Swapping residues in a nanobody against a CoA-binding domain protein

The target is a CoA-binding domain-containing protein from Bacteroidota.

Target sequence: MKRTLIIGASVNPSRYANIAANKLVAFGHQILLLGLKKGTLLGETIQTEKVNWENVDTVTLYINPTRQPEYYDYIISLNPKRVIFNPGTENAEFQSILLSKNIIPVEACTLVMLVTGQY

Starting nanobody (the binder), numbered sequentially like the target: QVQLQQSGGGLVQAGGSLRLSCAASGRLSPDDFMGWFRQAPGKEREFVGGILNRFGSTTYADSVRGRFTISRDDAKATVYLQMNSLKPEDTAVYYCATLDLRSLIVPPRQYDIWGQGTQVTVSS

This is the structural model for those sequences.
């Protein structure tokens, strides 16, 4: 079980972030949700403010690189083991910062990692 | 309904190469993931590598990284597994499979459609 924060969470079922929340729960992972609009997904509240959660194992990004800088300090403060950069979210600057903080950057699709047993 | 037809395989000496093919008989969506799996006698089926259709990005299991390469021919709806520097431990039945990444109904850890399997035997 890997406690996973989804940044870019959405109640819109056509969004990959929504599908990822569903699959993470189906694969037995706990989810935490941060997005632009408050809502409820899988019994969890989508927060619109940066909550200081404890024991976050994984952060998975569904926000484009131009929106990422406002999250750098927040994500680092959570001290996750890894940060997953889903396709279209790759950010060399942030990946370098994460490496300097001993946080593993992973360029991968969260859905693929789940269905292939690589999560 | 998509069907997957596999070809290639056979017997090869250690250090040799083989190329496996997996041809889809129908349309694949951008959200399809095409994966390769293998199952050796007495072992569970394991992931080998795959390609995400939307982005063309490939991923590989650690045991084959640097030795196996996945490519595709979109015009023929075919995905290839190029296996180089083969070892006796690569001996297995190889399967290709496809999965719609957007499906919420698919049971966890299961692929939607599987090819028939292709034996690869690597002699020492």
């Amino acid at each position: 079980m890997k406690r996973t924060l989804i940044i870019g969470a959405s109640v819109n079922p056509s969004r990959y972030a929504n599908i990822a929340a569903n699959k993470l729960v189906a694969f037995g992972h706990q989810i935490l949700l941060l997005g632009l609009k408050k809502g409820t997904l899988l019994g969890e509240t989508i927060q619109t403010e940066k909550v200081n959660w404890e024991n976050v194992d994984t952060v998975t990004l569904y926000i484009n690189p131009t929106r990422q800088p406002e999250y750098y300090d927040y994500i680092i403060s959570l001290n996750p083991k890894r940060v997953i950069f889903n396709p279209g979210t790759e950010n060399a600057e942030f990946q370098s910062i994460l490496l300097s903080k001993n946080i593993i950057p992973v360029e991968a699709c969260t859905l693929v990692m789940l269905v292939t047993g690589q999560y | 309904q998509v069907q997957l037809q596999q070809s290639g395989g056979g017997l090869v000496q250690a250090g040799g190469s083989l190329r496996l093919s997996c041809a889809a008989s129908g349309r694949l969506s951008p959200d399809d993931f095409m994966g390769w799996f293998r199952q050796a006698p007495g072992k569970e089926r394991e992931f080998v590598g795959g390609i995400l259709n939307r982005f063309g990005s490939t991923t590989y299991a650690d045991s084959v990284r640097g030795r196996f390469t996945i490519s595709r021919d979109d015009a023929k709806a075919t995905v290839y597994l190029q296996m180089n520097s083969l070892k006796p431990e690569d001996t297995a039945v190889y399967y290709c499979a496809t999965l719609d990444l957007r499906s919420l109904i698919v049971p966890p850890r299961q692929y939607d459609i599987w090819g028939q399997g292709t034996q690869v035997t690597v002699s020492s």

All structures and binding outcomes here are computational predictions, and none has been measured.

The way I see it, the first mutant, R102Q/P108R, is a predicted loss for binding. In the binder's CDR3, R102 lies along target S14, Y16 and I19 and hydrogen bonds to the backbone of S14. The shorter, uncharged glutamine keeps only I19. Position 108 has no lasting contact either way, so the lost reach at 102 is the likelier cause, and the starting design stays.

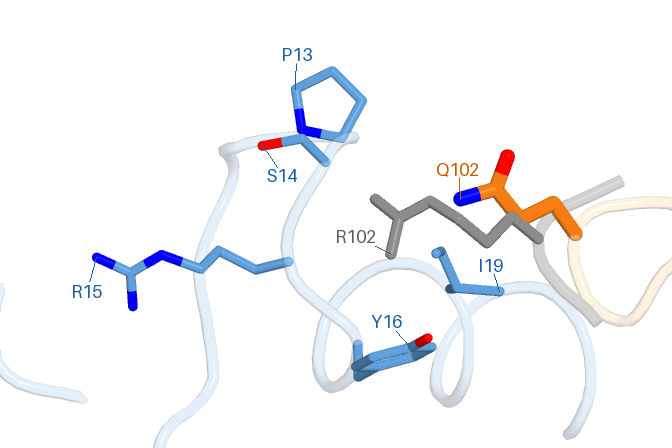
R102Q near target P13, S14, Y16 and I19, with the old side chain in gray, the new one in orange and target residues in blue. These views use one predicted model apiece and draw its polar contacts as dashes; the text goes by what most predictions agree on, which may be fewer bonds.

The computed binding call for L52M is a gain. In CDR2, leucine rests against target C109, while methionine touches both C109 and V112. Its longer, flexible side chain may fit this nonpolar patch better. L52M is carried forward into the best design so far.

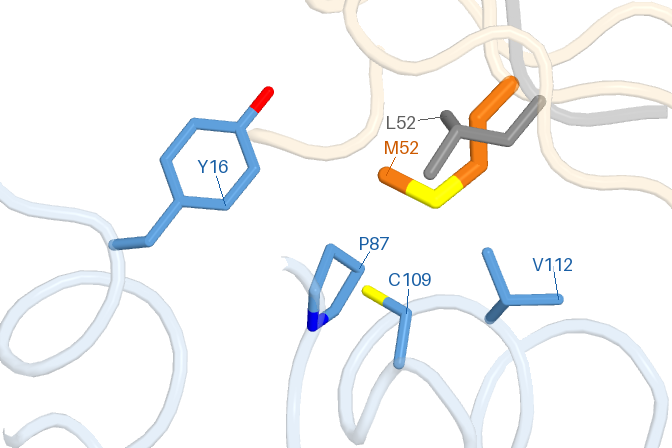
L52M with target Y16, P87, C109 and V112.

After L101M/L104E, the binder is predicted to hold the target more loosely than the best design so far does. Methionine preserves the contacts of CDR3 position 101, but glutamate at 104 gives up leucine's contacts with target N22 and K23. A negative charge near a lysine does not guarantee a salt bridge. Binder T59 gains target V112, but M52 loses target C109 and binder Q110 loses target V115. Neither swap is kept.

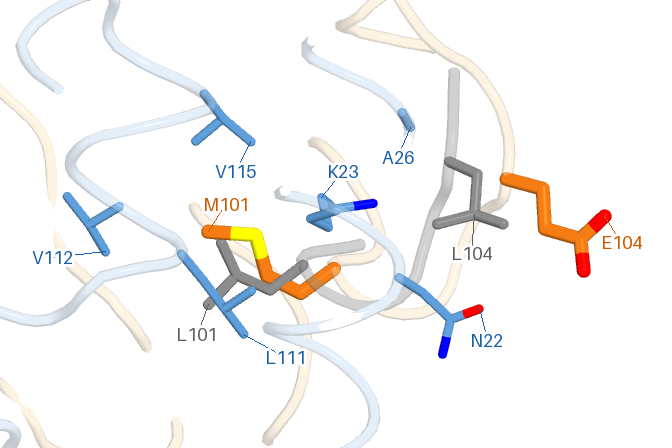
L101M/L104E with target N22, K23, A26, L111, V112 and V115.

The mutant L101M/Q110Y is classed as affinity-reducing in the prediction. Binder M101 still covers target L111, V112 and V115, but the backbone hydrogen bond to target K23 goes. Also in CDR3, Q110 touches target V115 and hydrogen bonds to its backbone, and the bulkier tyrosine does neither. Binder M52 again loses target C109. Either swap could be responsible.

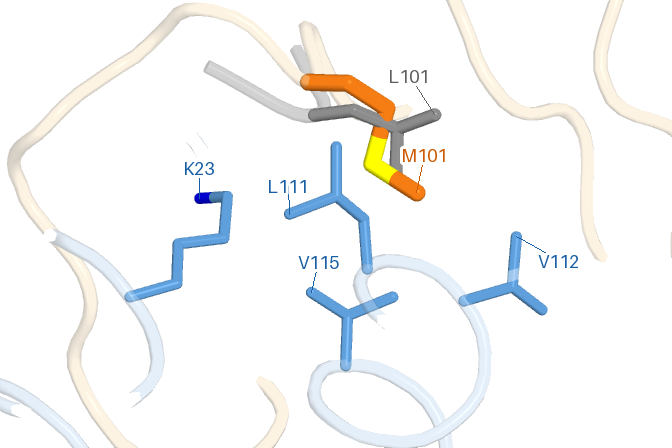
L101M with target K23, L111, V112 and V115.

If D31V/Y111S is applied, binding is expected to go down sharply. In CDR1, D31 hydrogen bonds to target Y16, which a valine side chain cannot do. In CDR3, serine gives up Y111's faint contact with target V115 and T116. The losses spread: binder R54 and R102 lose hydrogen bonds to target Y16 and P13, and binder L99 leaves target V115. A new contact between framework F47 and target Q118 does not compensate.

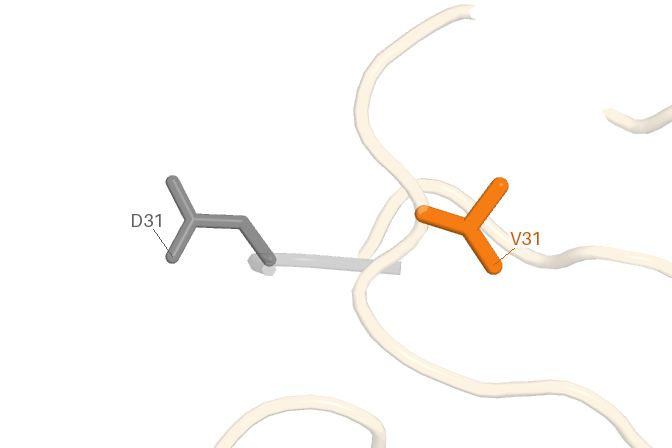
D31V, with the old binder laid onto the new pose and no target residue close enough to draw.

Judged against the best design so far, the F55G mutant's modelled hold is looser. The CDR2 phenylalanine sits against the rings of target Y16 and P87, and glycine has no side chain to replace it. Binder R54 also stops leaning on target Y16. Although binder Y60 gains a backbone hydrogen bond to target Q118, this single swap suggests that the aromatic ring is worth more.

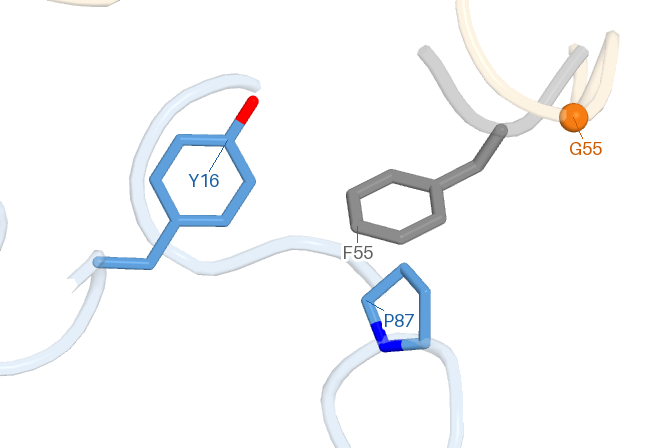
F55G with target Y16 and P87.

As I read the prediction, M52L/V106P is a loss for binding. In CDR3, V106 nestles against target A26 and F27, whereas proline, which restricts the backbone, only grazes them. Binder T59 picks up target V112. The restored leucine at 52 reaches both target C109 and V112 this time, so contacts alone do not explain methionine's earlier advantage. M52 and V106 stay.

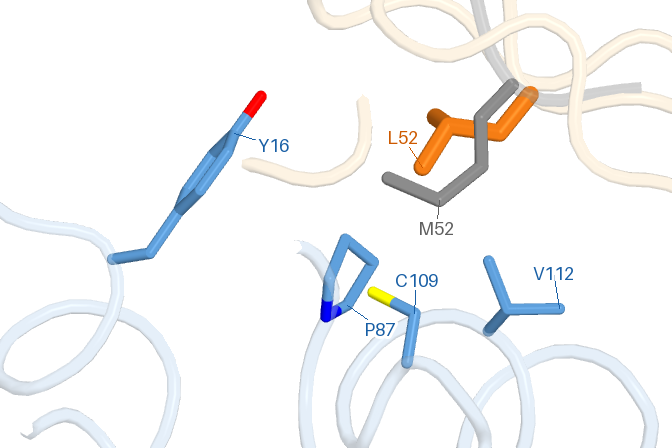
M52L with target Y16, P87, C109 and V112.

The predicted binding call for R102Y is a large loss. In the best design so far, the arginine touches target I19 and hydrogen bonds to the backbone of target P13. With tyrosine, the binder has no reliable modelled placement, so there are no new contacts to interpret. A stiff ring may be a poor substitute for a long, flexible hydrogen bond donor.

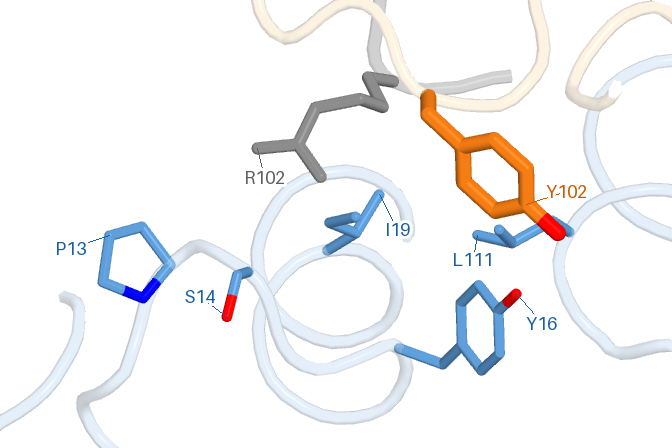
R102Y with target P13, S14, Y16, I19 and L111.

After R54N/Y111R, the binder is expected to grip more loosely. In CDR2, R54 both lies against target Y16 and hydrogen bonds to it, while the shorter asparagine just brushes it. Arginine at binder position 111 finds no lasting partner. Binder R102 loses its bond to target P13 and Q110 loses target V115, though binder F47 gains target Q118. The two swaps cannot be judged separately.

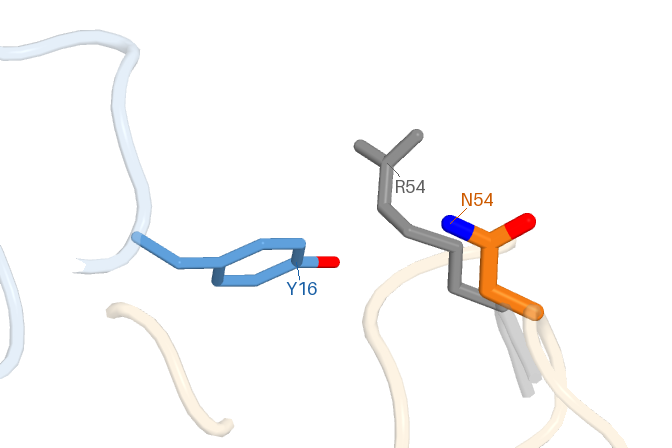
R54N with target Y16.

The mutant P30V is classed as affinity-neutral by computation. This CDR1 proline only skims target Y16, and valine makes no persistent contact, so little seems to be at stake. The best design so far keeps P30.

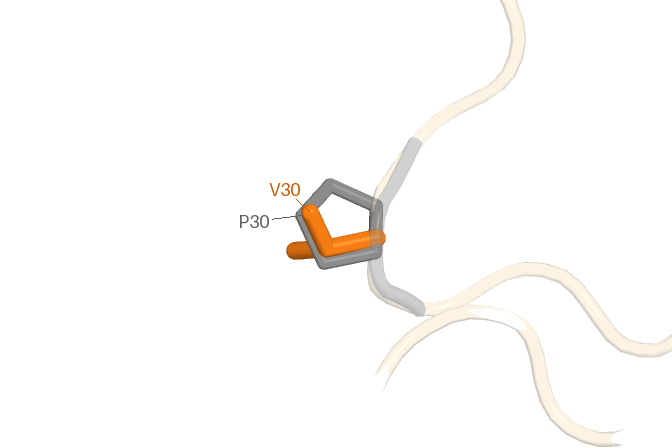
P30V, with no target residue near enough to draw.

If F33L/L101W is applied, predicted binding falls steeply. F33 in CDR1 and L101 in CDR3 together cover target L111, V112, V115 and T116, a largely nonpolar stretch of helix. The mutant yields no trustworthy placement. Shrinking one side chain while greatly enlarging the other may spoil a close fit, but that is an inference.

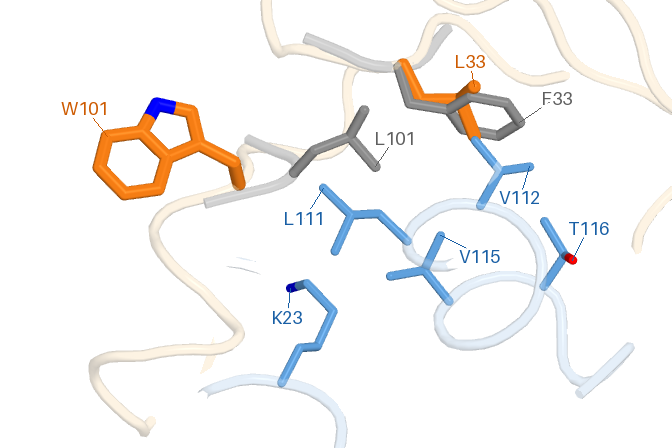
F33L/L101W laid onto the earlier design's pose, with target K23, L111, V112, V115 and T116.

Judged against the best design so far, L99V/R102Y has a looser predicted hold. Valine at CDR3 position 99 still touches target V115. This time Y102 does settle, touching target Y16, I19 and L111 and hydrogen bonding to Y16 instead of P13. However, binder D31 and R54 both lose their hydrogen bonds to target Y16. The tyrosine can evidently fit, but perhaps at its neighbors' expense, and added contacts from binder F47 and Y111 do not make up the difference.

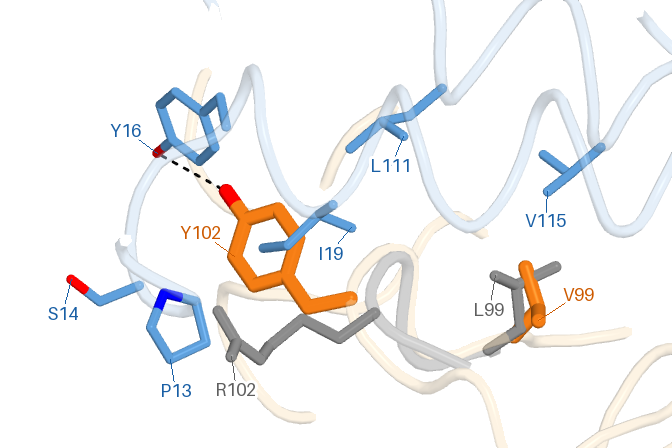
L99V/R102Y with target P13, S14, Y16, I19, L111 and V115.

To my eye, S57Y/Y111F is a predicted gain for binding. In CDR2, the small S57 has no steady partner, while tyrosine spreads over target A108, C109 and V112. Phenylalanine at binder position 111, lacking tyrosine's hydroxyl, turns a glancing touch on target V115 into a definite contact. Binder M52 trades target V112 for Y16, and binder L101 and Q110 lose hydrogen bonds. The added nonpolar coverage plausibly outweighs those losses, though neither swap can claim the credit alone. Both are carried forward.

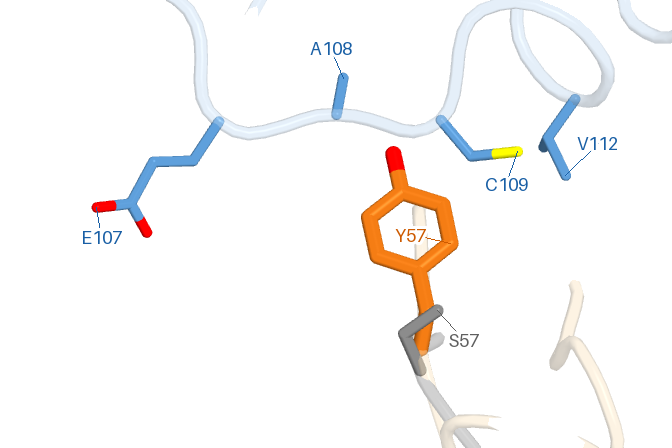
S57Y with target E107, A108, C109 and V112.

The modelled binding call for D32S/L99A is a gain. CDR1 position 32 has no steady target contact before or after, and alanine at 99 actually gives up target V115. The gains appear elsewhere: binder M52 regains target V112, and binder L101 contacts target V115 and recovers its backbone hydrogen bond to K23. The smaller side chains may let the loops settle, but their own contacts do not explain the result. Both swaps join the best design so far.

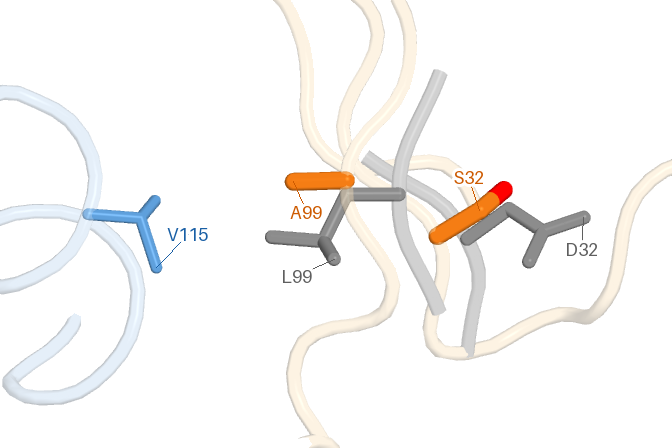
D32S/L99A with target V115.

After F33I, the binder is predicted to hold on more loosely. Phenylalanine spans target V112 and T116, whereas isoleucine reaches only V112. Being hydrophobic appears insufficient here without the breadth of the ring.

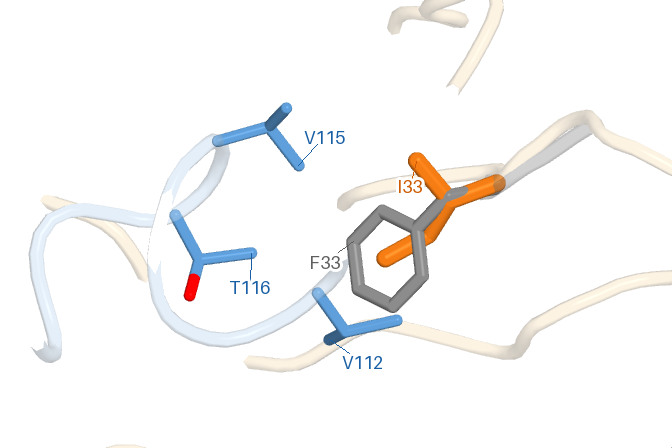
F33I with target V112, V115 and T116.

The mutant F33L/S103N is classed as affinity-reducing in the model. Like isoleucine, leucine keeps target V112 and misses T116, and binder M52 also loses target C109. In CDR3, position 103 hydrogen bonds to target K23 through its own backbone, so asparagine preserves that link. The resemblance to F33I points toward position 33, without ruling out a cost from S103N.

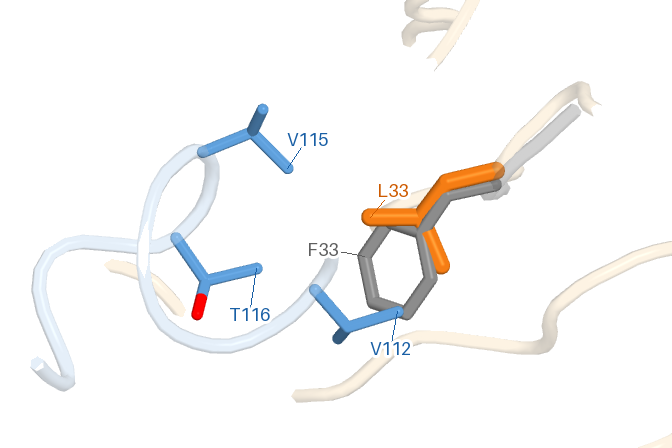
F33L with target V112, V115 and T116.

The best design overall carries D32S/L52M/S57Y/L99A/Y111F. It is predicted to bind far better than the starting nanobody, with a confidently modelled interface.

Final sequence: QVQLQQSGGGLVQAGGSLRLSCAASGRLSPDSFMGWFRQAPGKEREFVGGIMNRFGYTTYADSVRGRFTISRDDAKATVYLQMNSLKPEDTAVYYCATADLRSLIVPPRQFDIWGQGTQVTVSS

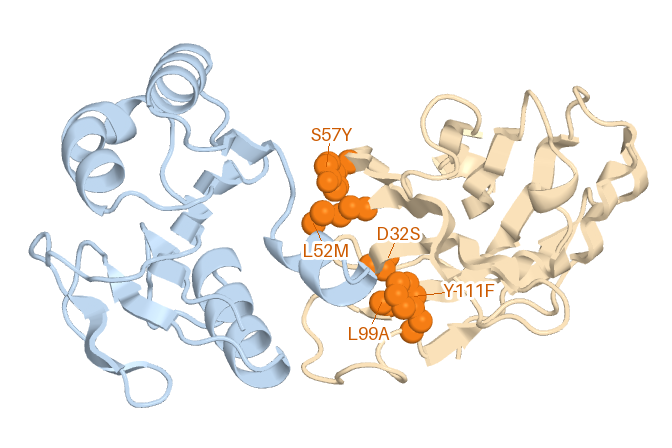
The whole final complex, with the target in pale blue, the binder in pale orange and the side chains that differ from the start as orange spheres.

For this target, the predictions favor broad nonpolar coverage from A108 and C109 through the helical L111, V112, V115 and T116. The binder supplies it with aromatic rings at 33, 57 and 111, methionine at 52 and leucine at 101, while Q110 bonds to the target backbone. Around target Y16, they favor hydrogen bonding side chains at binder D31 and R54, a ring at F55, and the long R102 reaching the target's P13 backbone. Along target N22, K23, A26 and F27, they favor nonpolar binder L104 and V106, with backbone hydrogen bonds from 101 and 103.

The predictions argue against removing the binder's rings at 33 and 55 or replacing R102 with glutamine or tyrosine. On evidence from paired swaps only, they also discourage methionine or tryptophan at 101, glutamate at 104, proline at 106, tyrosine at 110, serine or arginine at 111, and loss of the hydrogen bonds at 31 and 54. Binder positions 32 and 99 can be small, so not every contact needs preserving when the surrounding loops fit well.